Side-chain swaps in a minibinder for an Agromyces DUF2505 protein

The target is a DUF2505 family protein from Agromyces, possibly a single domain of it. The site comprises a helix, the neighbouring strands and the loops around them.

Target sequence: MRYEVAHPGDTWSIMPAAGAGADGMWVAEQRAAYAQGPLAGLADELEAAAREALGRRREGIDTSLYFRPSTMPMTGVLHASLRVLPEGVDSEAIASASIEWMLPDDGLLGEPVVEEFETESVPHGYRVAYVTTRPDGAGATLAGISYGLVLPGMIGLVFSELAHREVVGTMQRFADPVVGSLRVVP

Starting binder, 66 residues: RKKMYEPFRNAKDKEELRELLEEYLLERFRKRFPKLDEEKLRKVVKFVTNLIIENYDWYVSRFFGR

Folding the sequences together gives this model.
Amino acid sequence: MRYEVAHPGDTWSIMPAAGAGADGMWVAEQRAAYAQGPLAGLADELEAAAREALGRRREGIDTSLYFRPSTMPMTGVLHASLRVLPEGVDSEAIASASIEWMLPDDGLLGEPVVEEFETESVPHGYRVAYVTTRPDGAGATLAGISYGLVLPGMIGLVFSELAHREVVGTMQRFADPVVGSLRVVP
Amino acid sequence: RKKMYEPFRNAKDKEELRELLEEYLLERFRKRFPKLDEEKLRKVVKFVTNLIIENYDWYVSRFFGR
């Protein structure tokens, strides 16, 4: 079973699989994406950000998307995984419960904002935005977004790396259509 | 106050971690989903436990930084 997602290439880039030998080429592609636009003067910073983003790839994550809009000096990472639903399982309870592990267990500032998330491709789901302190004790206030999606026979799990609130707020606006296009392909 | 990081601190291997996580999540989810019968509740708990274990490295990084 496979999945598809529609993403604008001027804003998002799929990260290469770890160990495939494509990291250097991918980083060069991200740097080059800025060469013709208003962010060309930040190429060194954006290259460094792309290299750091590769370090966020993890076993158990199906796809990692790099957020790098061409007109704003912001970057972020959005991870996505699909999981097969076992027979006889309450899919809405699983989707709701699955967001739990994607939220920090400690350090939340205020209550997470939970909203229902539905599109033509995603019959039902939840989007959660939250604010937290850094886990490493650096004292910074960071934000994240997560999605728990009910798909045919599957749960879609989407979650961001932590970033500054302004970045995550902006990324969410660009992420909603990408996440909402996610669909299972036979 | 029980926190989800306590199973990670107390378990000696992944099998024990699974047991401690399932115990922790069952207690928490019973309160959250009071209308689910025990059989359905345990299926939800097992599924979420599997997610956590499949993403162990990412989840552990949340407690120790990146």
């Amino acid at each position: 079973m496979r999945y598809e997602v529609a993403h604008p290439g001027d804003t998002w880039s799929i990260m290469p699989a770890a160990g495939a030998g494509a990291d250097g080429m991918w980083v060069a592609e991200q740097r080059a994406a800025y060469a013709q636009g208003p962010l060309a003067g930040l190429a060194d910073e954006l290259e460094a950000a792309a290299r750091e983003a590769l370090g966020r790839r993890r076993e158990g994550i199906d796809t990692s998307l790099y957020f790098r809009p061409s007109t704003m000096p912001m970057t972020g990472v959005l991870h996505a995984s699909l999981r097969v639903l076992p027979e006889g399982v309450d899919s809405e309870a699983i989707a709701s419960a699955s967001i739990e592990w994607m939220l920090p267990d400690d350090g939340l500032l205020g209550e997470p904002v939970v909203e229902e998330f539905e599109t033509e491709s995603v019959p039902h789901g939840y989007r959660v935005a939250y604010v937290t302190t850094r886990p490493d004790g650096a004292g910074a206030t960071l934000a994240g977004i997560s999605y728990g999606l009910v798909l045919p026979g599957m749960i879609g799990l989407v979650f961001s790396e932590l970033a500054h609130r302004e970045v995550v707020g902006t990324m969410q606006r660009f992420a909603d259509p990408v996440v909402g296009s996610l669909r299972v392909v036979p | 106050r029980k926190k989800m990081y306590e199973p990670f601190r107390n378990a000696k291997d992944k099998e024990e971690l699974r047991e401690l996580l399932e115990e922790y999540l069952l207690e928490r989810f019973r309160k959250r989903f009071p209308k689910l019968d025990e059989e359905k509740l345990r299926k939800v708990v097992k599924f979420v436990t599997n997610l956590i274990i499949e993403n162990y490295d990412w989840y552990v990084s949340r407690f120790f930084g990146r």

All structures and binding outcomes here are computed, not measured. Each mutant is compared with the parent, the best design up to that point, and every swap is in the binder.

Binder Leu36, in a loop, rests against target Asp90. Is L36V expected to keep, gain or lose binding?

Result: It is likely to lose binding, and the complex cannot be modelled reliably. The shorter valine may fail to reach the target.

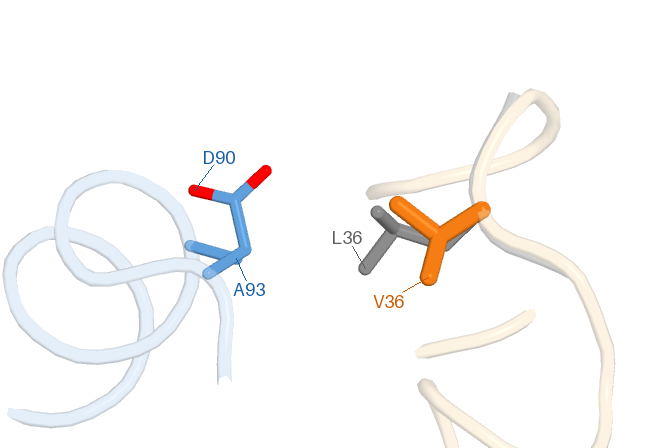
L36V near target Asp90 and Ala93, with the old side chain gray, the new one orange and target residues blue. Throughout, dashed lines are the polar contacts of just the one model drawn; some don't hold up in repeat predictions, and the text doesn't count them.

L36F puts a ring in place of that same leucine beside target Asp90. Is it likely to harm binding?

Result: No, it is likely neutral, and the parent stays. Phenylalanine meets target Asp90 and Ala93, while binder Lys40 gains a salt bridge and Lys43 loses its contacts. The position seems to accept extra bulk without rewarding it.

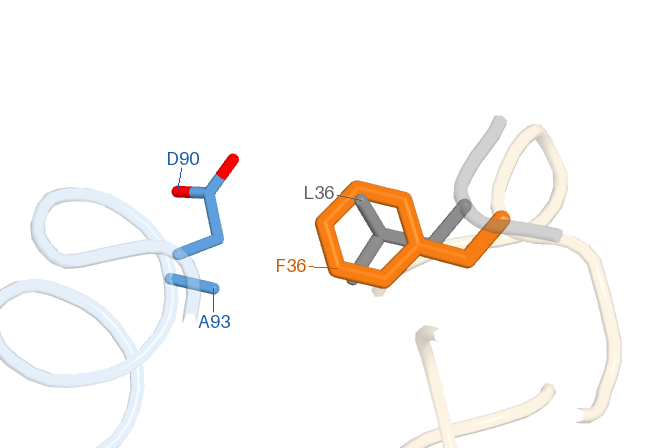
L36F near target Asp90 and Ala93.

Binder Trp58, on the third helix, lies against target Arg58, Trp101 and Phe159. With W58D, would the binder hold on more firmly?

Result: No, less firmly, by prediction. Aspartate keeps only the contact with target Arg58. A small charged group is probably a poor substitute for a broad ring against two aromatic side chains.

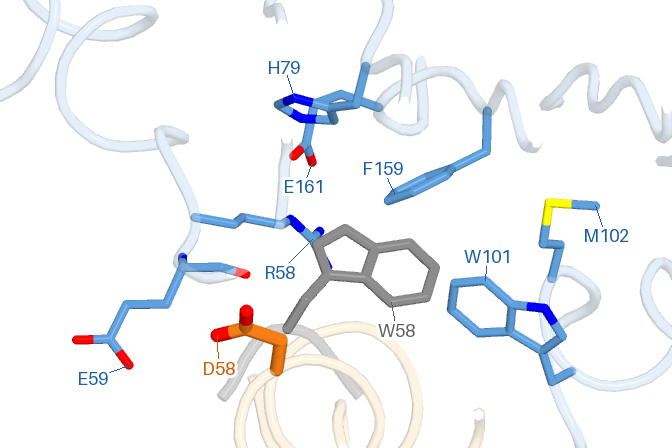
W58D with target Arg58, Trp101, Phe159 and their neighbours.

Binder Glu54, also on the third helix, forms a salt bridge with target Arg83. Is the E54A mutant a poorer binder than the parent?

Result: Yes, it is predicted to be poorer, with no dependable placement on the target. Alanine cannot pair with arginine, which suggests the bridge matters.

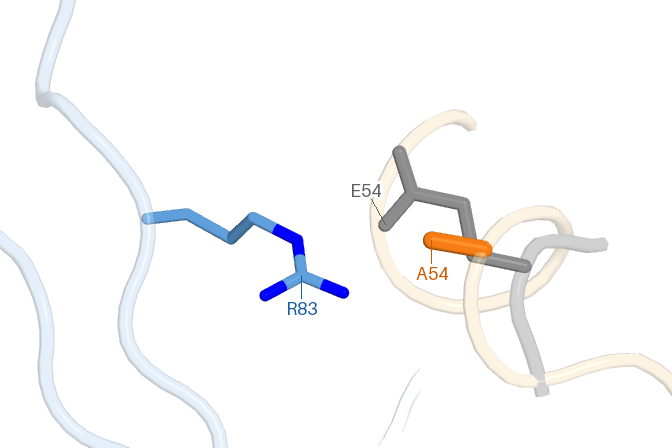
E54A opposite target Arg83.

Binder Tyr5 grazes target Asp105, and binder Arg32 hydrogen-bonds to target Ser96 and pairs with Glu100. Would Y5F+R32K be worth keeping?

Result: Not especially; predicted binding barely changes. Phenylalanine settles against target Asp105, and lysine retains both the hydrogen bond and the salt bridge, so the chemistry is largely conserved.

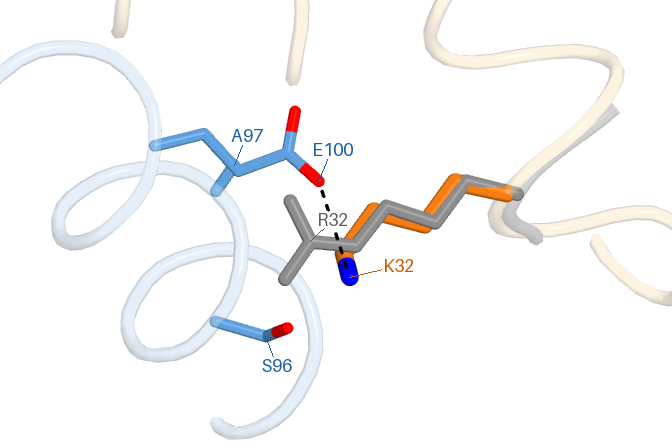
R32K with target Ser96, Ala97 and Glu100.

Binder Asn55 touches target Gly60 and Trp101. Should N55Y keep, gain or lose binding?

Result: It is likely to keep it, and the parent stands. Tyrosine reaches target Ile61 and hydrogen-bonds to Ser81 and Arg83, but binder Lys43, Phe47 and Val48 each give up a contact. Gains and losses may cancel.

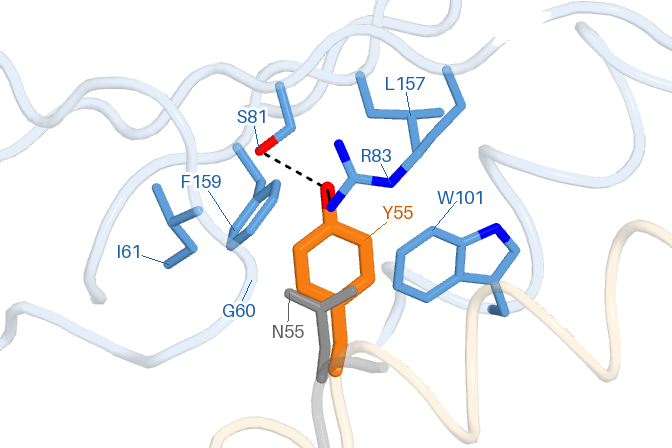
N55Y among target Gly60, Ile61, Ser81, Arg83 and Trp101.

R32F+E54Q replaces the binder's partners for target Ser96, Glu100 and Arg83. Is it likely to be harmful?

Result: Yes, likely very harmful, and no trustworthy complex emerges. Neither new side chain can form a salt bridge, though the blame cannot be divided between them.

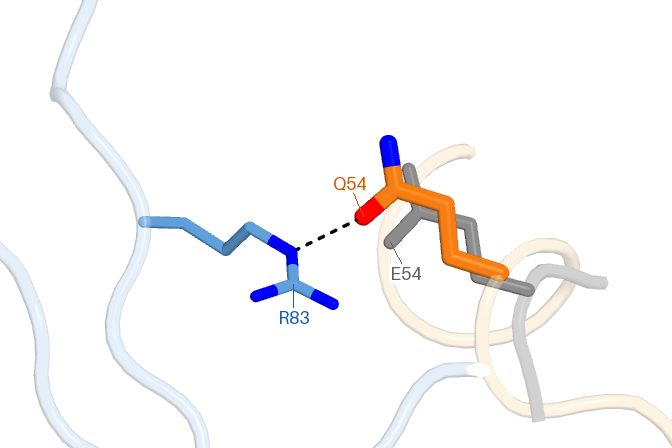
E54Q opposite target Arg83.

E54M offers target Arg83 a long, flexible side chain in place of glutamate. Would the grip be firmer?

Result: No, the predicted grip is weaker and the binder's position uncertain. Methionine fails as alanine did, so length apparently cannot replace charge.

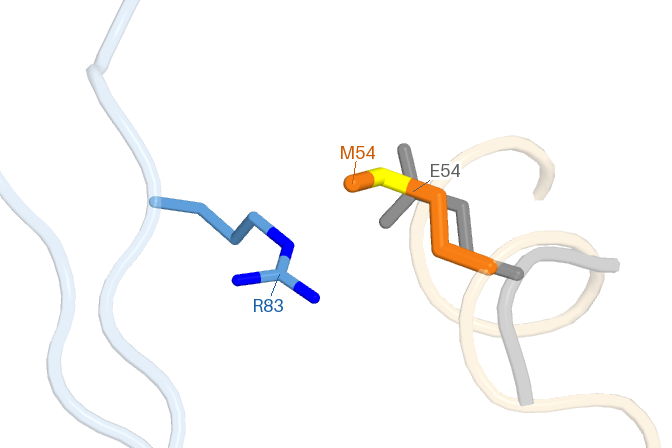
E54M opposite target Arg83.

Binder Lys3 lies against target Asp105, and binder Arg32 engages target Ser96 and Glu100. Does K3L+R32P make a poorer binder?

Result: Yes, poorer by prediction, without a reliable binding geometry. Both swaps remove positive charge near acidic target residues, and proline may also disturb the second helix. Either swap could be responsible.

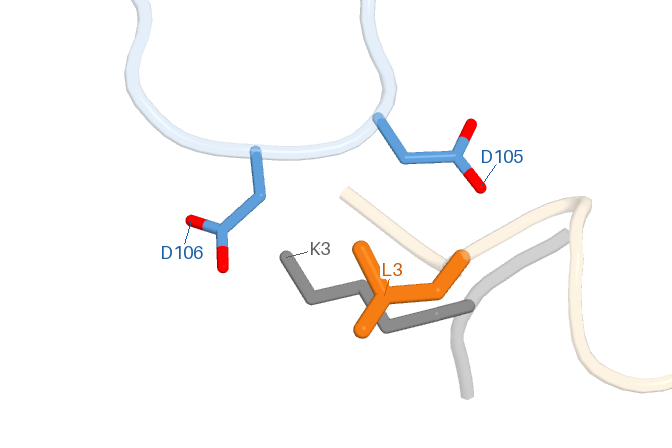
K3L near target Asp105 and Asp106.

Binder Glu54 pairs with target Arg83, while binder Phe63 only brushes target Pro135. Would E54L+F63L be worth adopting?

Result: No, predicted binding declines sharply, and the model cannot place the binder with confidence. Losing the salt bridge fits the earlier mutants, but F63L may add to the damage.

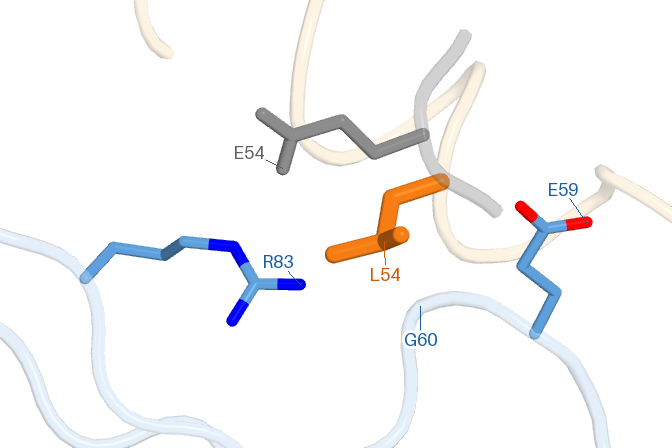
E54L, laid onto the earlier design's pose, with target Glu59, Gly60 and Arg83.

Binder Phe29, on the second helix, sits against target Ala97. Is F29Y expected to keep, gain or lose binding?

Result: It is likely to gain binding, and becomes the parent. Tyrosine still meets target Ala97, and binder Tyr5 closes on target Asp105, while a few contacts elsewhere lapse. The hydroxyl shows no bond to the target, so the contacts leave the gain unexplained.

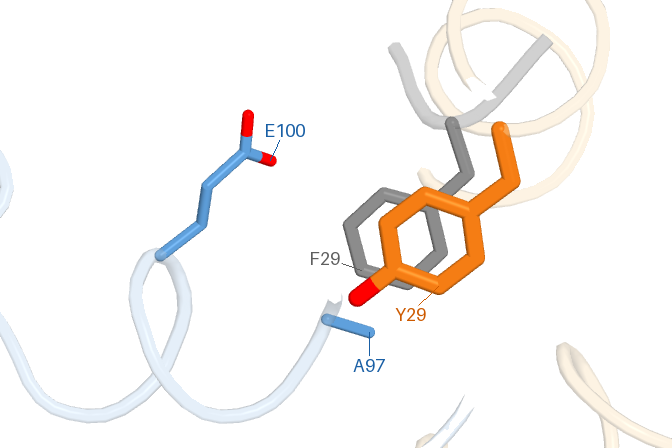
F29Y near target Ala97 and Glu100.

Binder Met4 makes a backbone hydrogen bond to target Asp105, and binder Glu54 still pairs with target Arg83. Is M4I+E54Y likely to hurt?

Result: Yes, it is predicted to hurt badly, leaving no credible bound arrangement. The missing negative charge is again a suspect, although M4I is never tested alone.

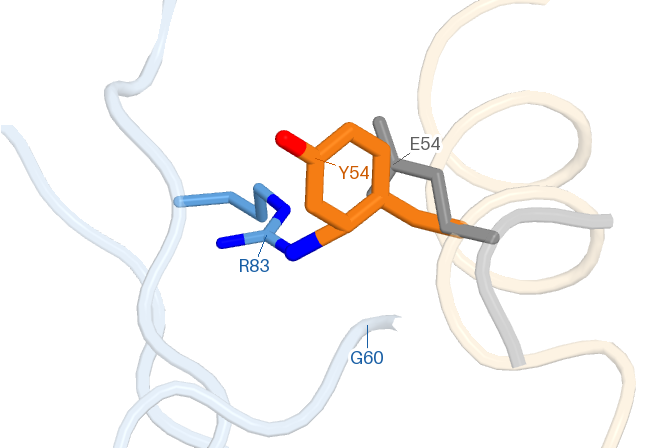
E54Y near target Gly60 and Arg83.

Binder Phe33, in a loop, covers Ala93, Ser96 and Ala97 on the target's helix. Would F33H hold on more firmly?

Result: No, it is expected to hold less firmly. Histidine only skims target Ala93 and Ser96, and binder Arg32 loses its hydrogen bond to that serine. The alanine-rich patch probably prefers the larger, nonpolar ring.

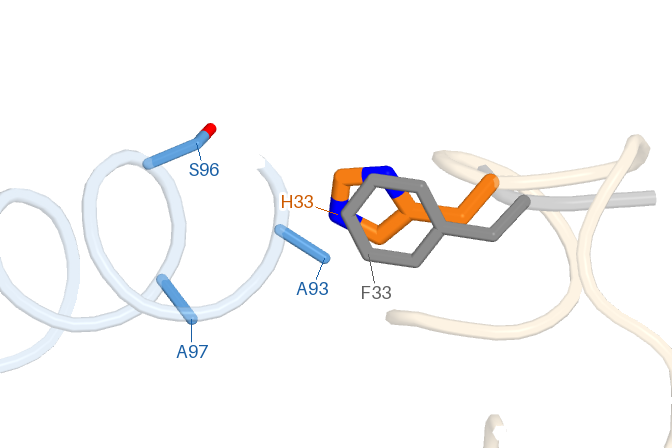
F33H over target Ala93, Ser96 and Ala97.

Binder Val48, on the third helix, contacts target Trp101 in this parent. Is the V48N mutant a poorer binder?

Result: No, it is predicted to be far better, and becomes the parent, carrying F29Y along. Asparagine itself only lightly contacts target Ile94, Ala97, Ser98 and Trp101, but binder Ile52, Asn55 and Trp58 now all lean on that tryptophan. The swap may let the helix seat better, at the cost of contacts with target Ser96.

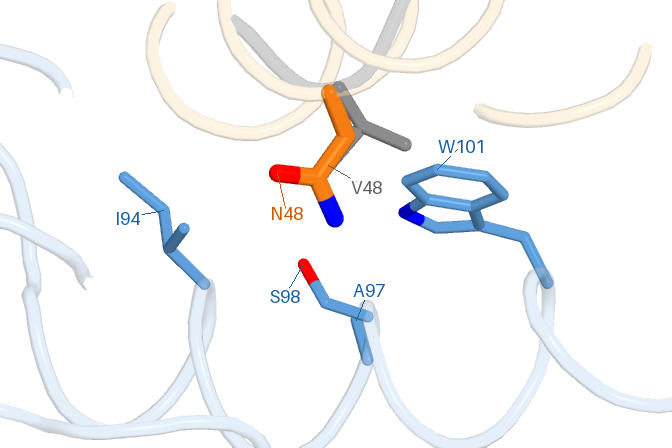
V48N with target Ile94, Ala97, Ser98 and Trp101.

Binder Asn48 makes only those light contacts with the target's helix. Would N48L be worth keeping?

Result: No, predicted binding declines. Leucine's contacts are also slight. Binder Leu21 and Leu25 reach target Trp101, but Leu51 leaves it, and binder Phe47 loses target Ile155. Since valine and leucine both trail asparagine, a branched hydrocarbon may seat the helix less well than a compact amide.

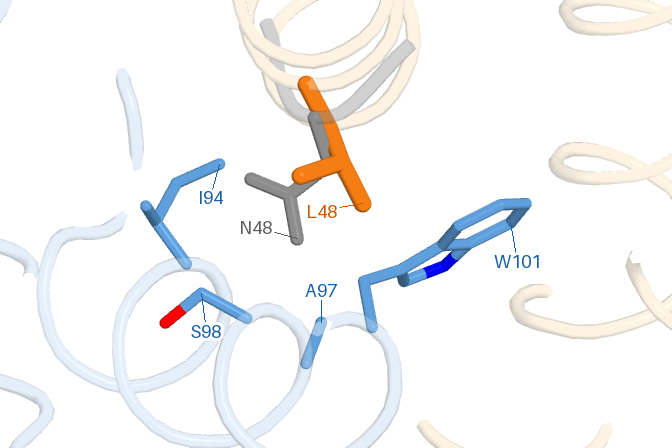
N48L with target Ile94, Ala97, Ser98 and Trp101.

Binder Tyr24 has no lasting contact with the target, and binder Asn55 touches target Trp101. Should Y24F+N55H keep, gain or lose binding?

Result: It is likely to gain binding, and both swaps are kept. Phe24 remains out of steady contact. His55 hydrogen-bonds to target Ser81 and the Gly60 backbone and nestles against Ile61, Trp101 and Phe159. This makes histidine the plausible contributor, but neither swap is isolated, and tyrosine added contacts here without benefit in an earlier parent.

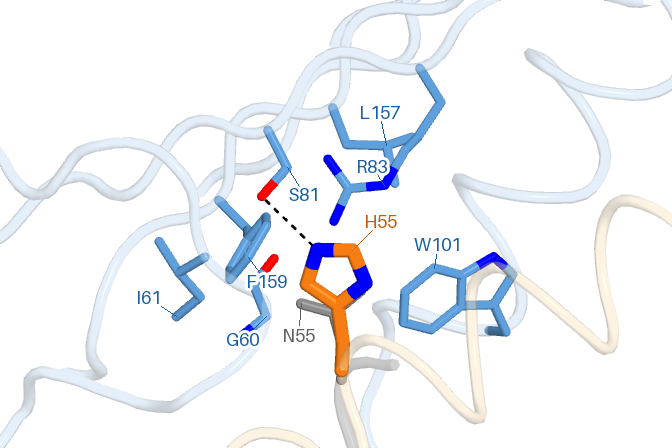
N55H among target Gly60, Ile61, Ser81, Trp101 and Phe159.

The best design overall is Y24F+F29Y+V48N+N55H. It is predicted to bind far better than the start, through a confidently modelled interface.

Final binder: RKKMYEPFRNAKDKEELRELLEEFLLERYRKRFPKLDEEKLRKVVKFNTNLIIEHYDWYVSRFFGR

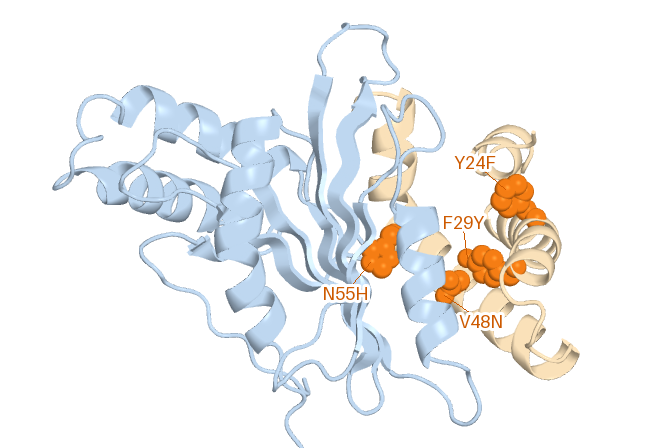
The whole final complex, target pale blue and binder pale orange, with side chains that differ from the start as orange spheres.

The predictions favor a negative charge at binder position 54 opposite target Arg83, since every mutant lacking that glutamate fares worse. They favor aromatic side chains along the target's helix and around its Trp101: binder Tyr29 on target Ala97, binder Phe33 on target Ala93 and Ala97, and binder Trp58 on target Trp101 and Phe159. Asparagine is preferred at binder position 48, and histidine at 55 looks useful, at least together with Phe24.

Binder Val44, Phe47, Leu51 and Ile52 supply further nonpolar contact, though none is varied here. Positive charge at binder positions 3 and 32 suits the acidic target surface nearby, but that evidence comes only from paired swaps. The predictions argue against neutralizing binder Glu54, shortening Leu36 to valine, replacing Phe33 or Trp58 with smaller polar groups, and putting valine or leucine at position 48.